The target here is a methyltransferase domain-containing protein from Pseudomonadota, possibly one domain of a longer chain. Proteins of this family transfer methyl groups to other molecules. The binder is a nanobody of 124 residues, and both chains are numbered sequentially along the sequences shown.

Target sequence: MAHQGDENMSNHTNVNFLETGNDETERLALEECIKRQRFDQRVSVLVIPAGRCELAIKFARLGAQVVAADLASWRSEVDGRILANGQHDNITYLEGSVSHFPENPPGEPFDIIVIRRGLCHMPYEQARRAVRQLLLNLKIGGRLYVSILGLHSELSDHYADTEVPVEQRFAKLSPALIKKYGITGEVCLYTERNLFMLLLDAGASVLRTLTTTHGNVKAVAVRV

Starting binder sequence: DVQLVESGGGLVQPGGSLRLSCAYSGSTSGIYTVDWYRQAPGKERELVAGIRKSYISPADSTNYADSVKGRFTISRDSAKNTVYLQMNSLKPEDTAVYYCNARKYAGGRFENYWGQGTQVTVSS

Here is the predicted structure of the unmutated complex.
Amino acid sequence: MAHQGDENMSNHTNVNFLETGNDETERLALEECIKRQRFDQRVSVLVIPAGRCELAIKFARLGAQVVAADLASWRSEVDGRILANGQHDNITYLEGSVSHFPENPPGEPFDIIVIRRGLCHMPYEQARRAVRQLLLNLKIGGRLYVSILGLHSELSDHYADTEVPVEQRFAKLSPALIKKYGITGEVCLYTERNLFMLLLDAGASVLRTLTTTHGNVKAVAVRV
Amino acid sequence: DVQLVESGGGLVQPGGSLRLSCAYSGSTSGIYTVDWYRQAPGKERELVAGIRKSYISPADSTNYADSVKGRFTISRDSAKNTVYLQMNSLKPEDTAVYYCNARKYAGGRFENYWGQGTQVTVSS
């Protein structure tokens, strides 16, 4: 019970199926890491939220220095998984969420930031401010990869704010979907255009958007 | 660089208590996490408790493995560069070598240091 509200800000819920963890945007982020590897400097990566650390472990295996950020309540489980995967030297767990992230985190400036969900658990304007803050931690020319819950998905079934503009969209999922996915708080569901405009308004240059077969929305952006 | 020395281990009966100490010395500026891990024979090393600099609040953040919550308490004396693990209501399954781990961020790099360990044995 202590982390019910916290659960909505983390990838520890059962919506991982909807995000399909080996999707094209994660592959592109890993490829970008490979392209940036330098003789004297490790690529610096932020994964937020950390979730089960599967992606952070993939970056670490490529040789990156990874900061995986999530709620304090998940630290012992996640640190244990990091150690069991032999990545204790390459991945650092940091307390933080997209809504409460430190201004000057260890590991900044990052080459690559990956945001996997989290932004949908706050109103649109708050998400824009969170992205703006994270862009300040990204190198000029660094890349941002975002995944977010989509409006054009099963999640919109009986969702009260389907017709509401994104700036005012923030409602609970239907009771059936709350039960199915364990998402108990309000969410803002995004279209591709909504995510494109979020990132543009936050100050990023958007390279690509896409929608997965399950309706999740993803983007690649750059700090300019 | 950073040296970690654990102490306070020993043999104790079930229900007893022990206090472990981890003294850190050397280039200690930039240490932001000090953790206790343990490893029982034939088992994987596991996190027991940690104390960490919070980058979002002034107070240190603490965390505990579920198996020790309510029984173990981690604390820090910054003046002595020492972290303590108070272990109460000890059980046979707490038998392990306990290791101190410090994480440091300095010069744009993360560094990771381990102590040699101290044995805790809980037995009738």

Every structure and every outcome below is computed; nothing has been tested at the bench, so whether any of these designs binds is unknown.

The site on the target mixes characters. Helices supply A72, R75, S76, D79 and L83, so a positive and a negative charge sit near each other. Strands supply Q65, V67 and I91 to E95. Loops add H88, D89, H100, F101, P102, P106, G107 and E108, a surface rich in proline and histidine. In the starting model, binder CDR1 faces T92 and R75, CDR2 spans D79, L94 and P102, and CDR3 runs along H88, T92 and P106. This start is the first baseline.

Round one makes two swaps, D to N at position 35 and G to A at position 108. D35, in CDR1, forms a salt bridge with target R75, though target D79 puts a like charge nearby. G108, in CDR3, only grazes target Q65. Once D35N and G108A are introduced, the interaction between binder and target is predicted to weaken severely, and the baseline stays. The model no longer settles on a trustworthy arrangement. Asparagine has no charge to offer R75, which may be part of the reason, but the pair can't be separated.

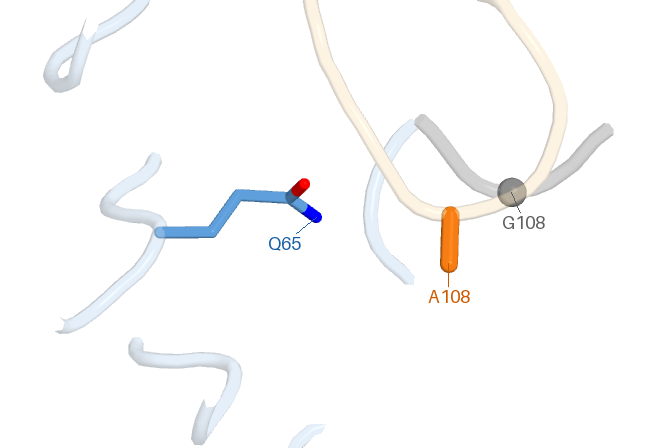
G108A beside target Q65, laid onto the earlier design's pose, with the old side chain gray, the new one orange and the target blue. Each close-up shows one of several predicted models, with close polar atoms joined by dashes; a bond that most other predictions lack is treated as absent in the text.

Round two pairs I to V at position 56 with F to N at position 110. I56, in CDR2, rests against target H100 and P102. F110, in CDR3, covers Q65, V67, T92, P106 and G107. For the mutant I56V, F110N, predicted binding is greatly diminished, so the baseline holds. Again no reliable placement emerges. Replacing a broad aromatic ring with a small polar side chain probably costs more than trimming isoleucine to valine, but that is an inference, since the two come together.

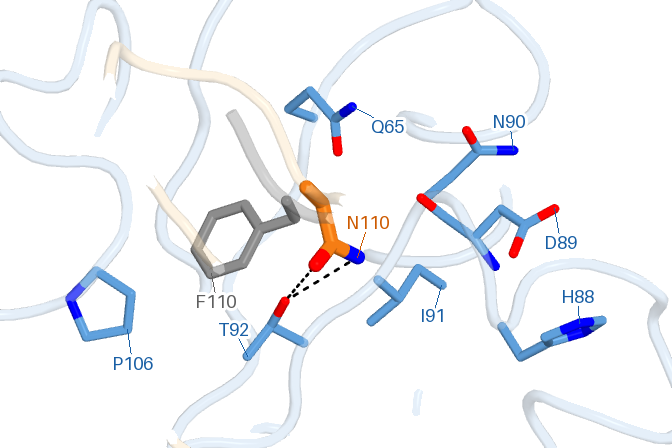
F110N in the region of target Q65, T92 and P106.

Round three swaps G to P at position 108 and N to E at position 112, both in CDR3. G108 has its slight touch on Q65, while N112 hydrogen-bonds to target H88 and D89. The predicted outcome of G108P with N112E is a strongly destabilized complex, and the baseline is kept. The model gives no dependable contacts for either new residue. Glutamate would bring a negative charge towards D89, a plausible problem, but proline also stiffens the loop, and this round can't say which matters more.

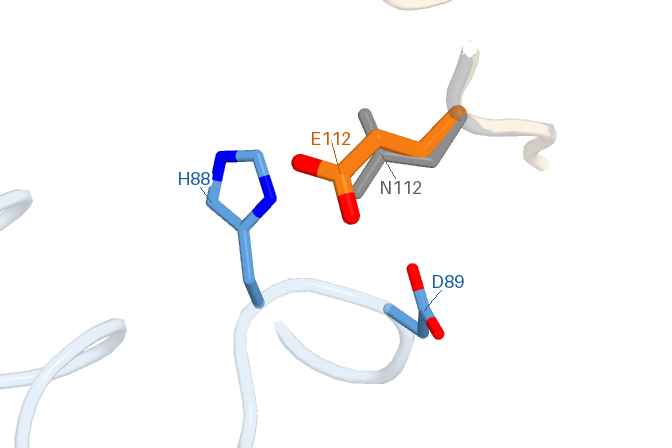
N112E near target H88 and D89, laid onto the earlier design's pose.

Round four combines D to T at position 35 with R to E at position 103. D35 holds its salt bridge to R75. R103, in CDR3, lies against H88, hydrogen-bonds to its side chain, and also hydrogen-bonds to the backbone of H88 and I91. With D35T and R103E, the binder is expected to hold the target far less firmly, and the baseline is unchanged. The predicted arrangement can't be relied on. One swap removes a charge and the other reverses one, so the loss of both sets of polar contacts is a likely cause, with no way to divide the blame.

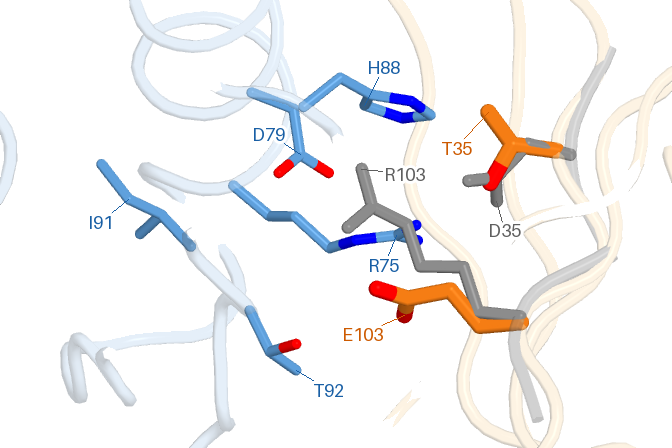
R103E and D35T around target R75, D79, H88 and T92, laid onto the earlier design's pose.

Round five changes two neighbours in CDR1, Y to F at position 32 and T to I at position 33. Y32 sits against target T92 and hydrogen-bonds to it; T33 makes only a faint approach to R75. Once Y32F and T33I are introduced, the interaction between binder and target is predicted to strengthen, a plain gain, and both swaps carry forward into the new baseline. F32 gives up the hydrogen bond but now touches P106 as well as T92, while I33 skims T92 and Y93. Elsewhere, R103 gains a hydrogen bond to T92 and N101 gains one to H88, while Y37 loses its own to H88. A greasier CDR1 may suit this patch, though the credit belongs to the pair.

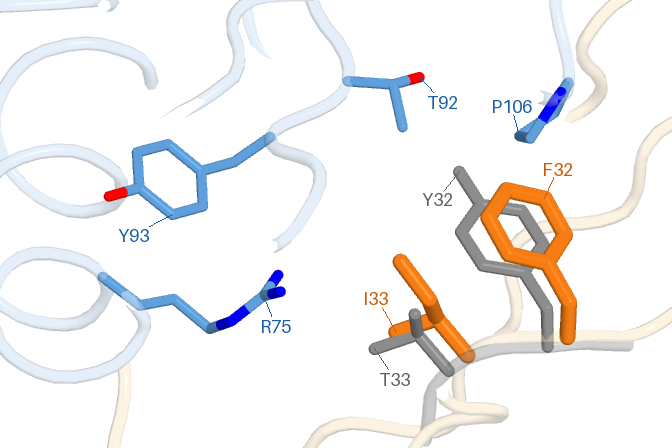
Y32F and T33I against target R75, T92, Y93 and P106.

Round six is a single swap, Y to F at position 55 in CDR2. Y55 lies against target L94, P102 and P106, with no hydrogen bond through its hydroxyl. For the mutant Y55F, predicted binding is enhanced, again plainly, and F55 joins the baseline. The ring keeps the same three neighbours. Since the hydroxyl had no partner, removing it probably spares the cost of burying a polar group among leucine and prolines.

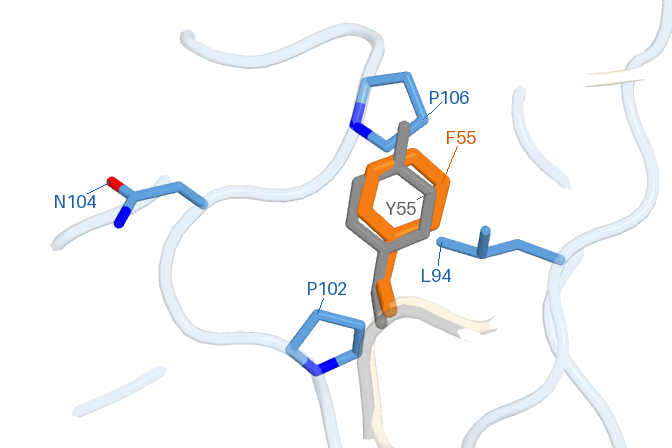
Y55F against target L94, P102 and P106.

Round seven swaps R to S at position 52 in CDR2 and Y to W at position 105 in CDR3. R52 has a salt bridge with target D79 and a hydrogen bond to the backbone of Y93, but it also presses on R75, a like charge. Y105 rests on P106 and G107 and hydrogen-bonds to the backbone of G107 and E108. The predicted outcome of R52S with Y105W is a more stable complex, a plain improvement, and both become part of the baseline. S52 hardly reaches R75, and W105 keeps P106 and G107 without the hydrogen bonds. N63 and R103 each lose a hydrogen bond too. On paper more contacts go than come; relief from the clash of charges at R75 may compensate, but neither swap is tested alone.

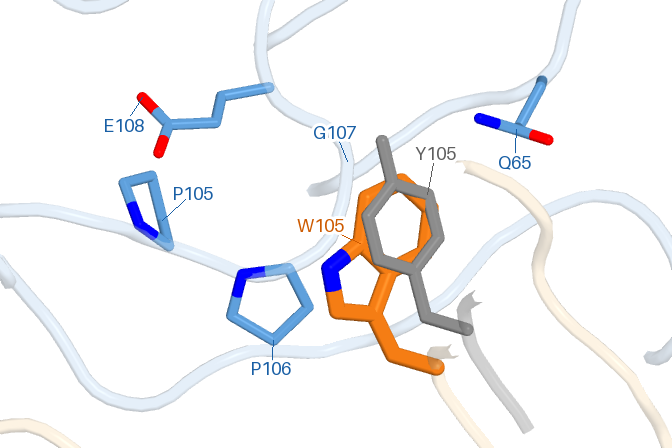
Y105W over target P106 and G107.

Round eight pairs S to T at position 54 with R to A at position 103. S54, in CDR2, hydrogen-bonds to target E95. R103 lies on T92 and hydrogen-bonds to T92, to H88 and to the backbone of H88. With S54T and R103A, the binder is predicted to hold the target much less firmly, and the baseline stands. No trustworthy placement is found. Alanine can make none of arginine's hydrogen bonds, the likelier source of trouble, although S54T isn't ruled out.

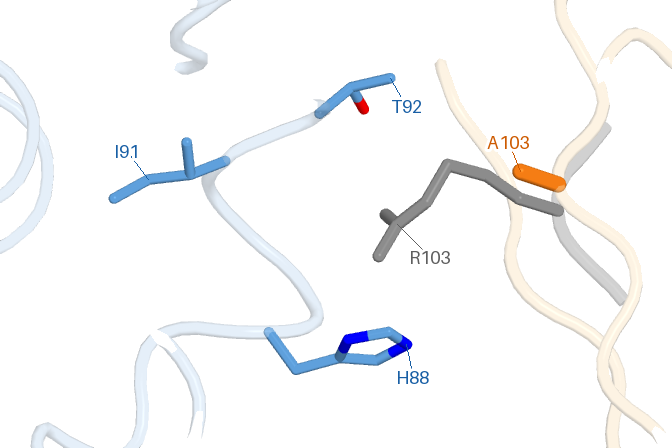
R103A near target H88, I91 and T92.

Round nine tests one swap, F to G at position 32. F32 is the CDR1 ring resting on target T92 and P106. Once F32G is introduced, the interaction between binder and target is predicted to weaken drastically, so F32 stays. Glycine has no lasting contact. F110 also pulls away from P106 and G107, and I56 from H100; new hydrogen bonds from S61 to E95 and from R103 to the backbone of I91 don't make up for it. Because the swap stands alone, the loss can be traced to the missing ring.

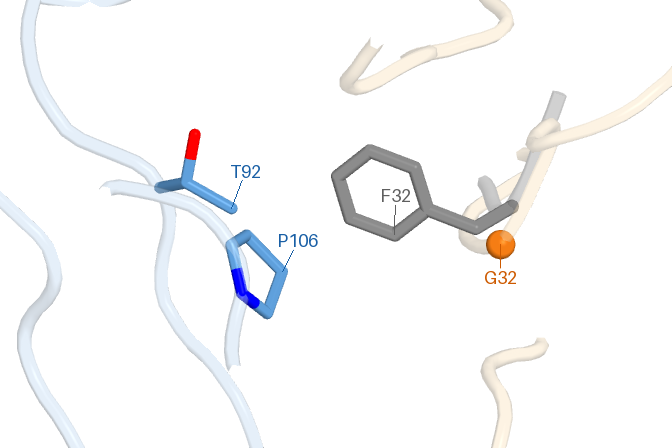
F32G at target T92 and P106.

Round ten swaps I to V at position 33 in CDR1 and S to T at position 57 in CDR2. I33 now leans on target R75; S57 has no lasting contact. For the mutant I33V, S57T, predicted binding is greatly diminished, and the baseline remains. V33 only skims R75, T57 still reaches nothing, and I56 lets go of F101 and P102. The shorter valine may fill the space less well, but such small changes don't readily account for so large a drop.

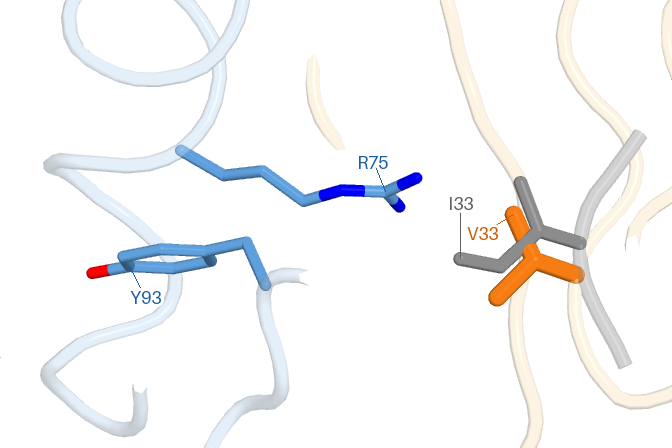
I33V near target R75 and Y93.

Round eleven changes two CDR2 residues, S to K at position 54 and F to M at position 55. S54 hydrogen-bonds to E95, and F55 covers L94, P102 and P106. The predicted outcome of S54K with F55M is a complex about as stable as before, so the baseline isn't replaced. K54 merely brushes E95, and M55 keeps both prolines but leaves L94. S61 picks up a hydrogen bond to E95, which may offset the one lost from position 54.

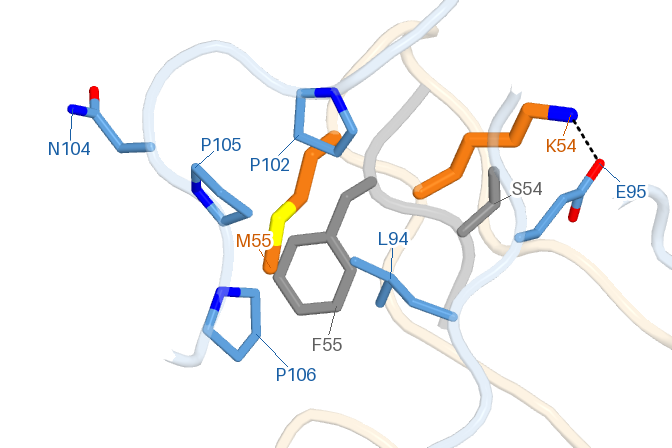
F55M and S54K around target L94, E95, P102 and P106.

Round twelve is N to P at position 112 in CDR3, on its own. N112 hydrogen-bonds to H88 and D89. With N112P, the binder is predicted to hold the target far less firmly, and N112 is retained. The model finds no reliable arrangement. Proline's side chain can't hydrogen-bond, so losing those two partners is a reasonable explanation, though a stiffer backbone could contribute.

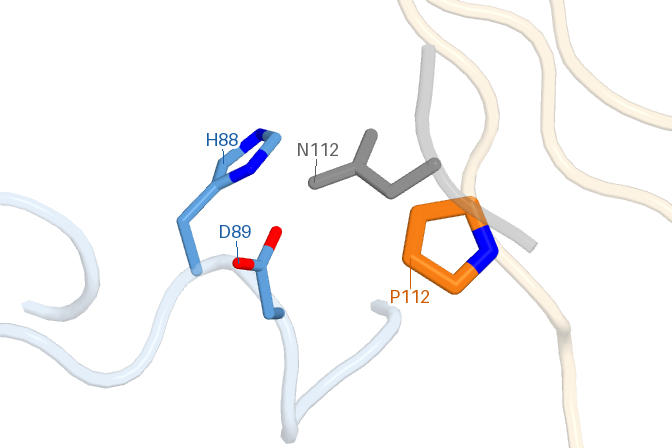
N112P beside target H88 and D89.

Round thirteen swaps D to T at position 35 and I to Q at position 56. D35 keeps its salt bridge with R75, and I56 nestles among E95, H100, F101 and P102. Once D35T and I56Q are introduced, the interaction between binder and target is predicted to weaken greatly; the baseline is untouched. The binder moves to a different placement, in which T35 has no steady partner and Q56 meets E95, G96 and S97 instead. Losing a charge at one position and a greasy side chain at the other could both contribute.

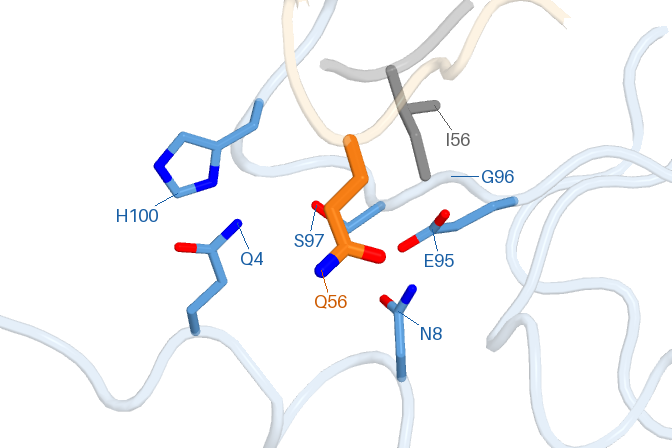
I56Q near target E95, G96, S97 and H100, with the old binder laid onto the new pose.

Round fourteen pairs S to Y at position 54 with R to T at position 103. S54 hydrogen-bonds to E95; R103 has its contacts with H88 and T92. For the mutant S54Y, R103T, predicted binding is greatly diminished, and the baseline survives. No dependable placement results. Threonine is too short and uncharged to stand in for arginine, while the bulky tyrosine may add its own difficulty.

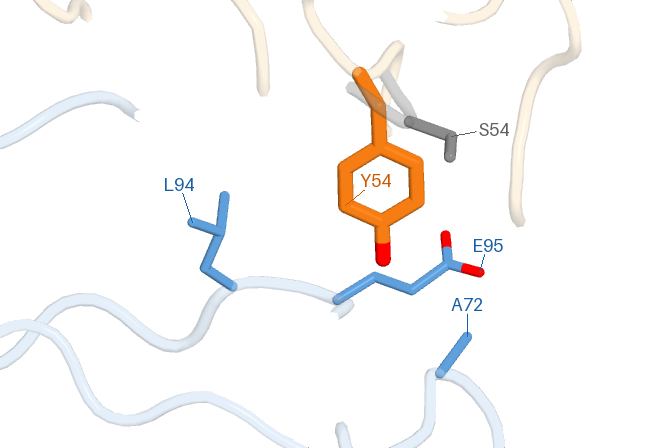
S54Y near target A72, L94 and E95, laid onto the earlier design's pose.

The best design overall is therefore the baseline set in round seven, carrying Y32F, T33I, R52S, Y55F and Y105W. It is predicted to be a far stronger binder than the start.

Final binder sequence: DVQLVESGGGLVQPGGSLRLSCAYSGSTSGIFIVDWYRQAPGKERELVAGISKSFISPADSTNYADSVKGRFTISRDSAKNTVYLQMNSLKPEDTAVYYCNARKWAGGRFENYWGQGTQVTVSS

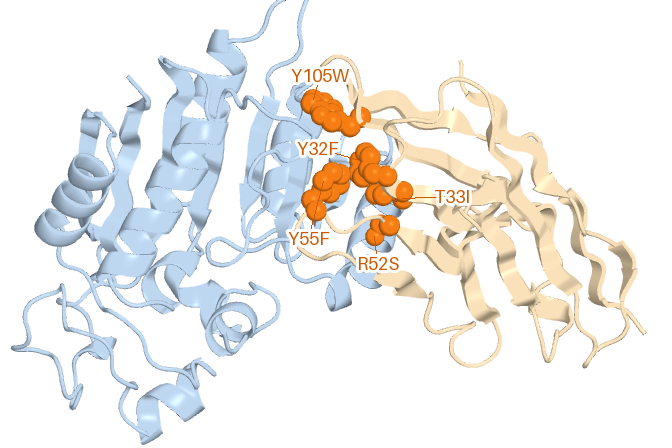
The whole final complex, target pale blue and binder pale orange, with the side chains that differ from the start as orange spheres.

What the predictions favor is a greasy, largely aromatic surface held in place by a few well-matched polar contacts. The clearest lessons come from single swaps. Position 32 needs a ring against T92 and P106, and glycine there fails. Position 55 does better with phenylalanine than tyrosine beside L94, P102 and P106; methionine appears tolerable, at least alongside S54K. Position 112 should stay asparagine for H88 and D89, and proline should be avoided.

Other lessons carry more doubt, because edits came together. Keep R103, which serves H88 and T92: glutamate, alanine and threonine all coincide with large predicted losses, each beside another swap. Keep D35 opposite R75, since asparagine and threonine fare badly in every pairing. Keep F110 on its broad patch and a greasy isoleucine at 56, and prefer isoleucine to valine at 33. Serine at 52 and tryptophan at 105 are favored as a pair. Position 54 looks more forgiving, as lysine is accepted there, while its threonine and tyrosine versions were only seen with R103 already lost. Changes at G108 have no support, but were never isolated. Above all, count contacts with caution: the gain in round seven came with fewer hydrogen bonds, not more.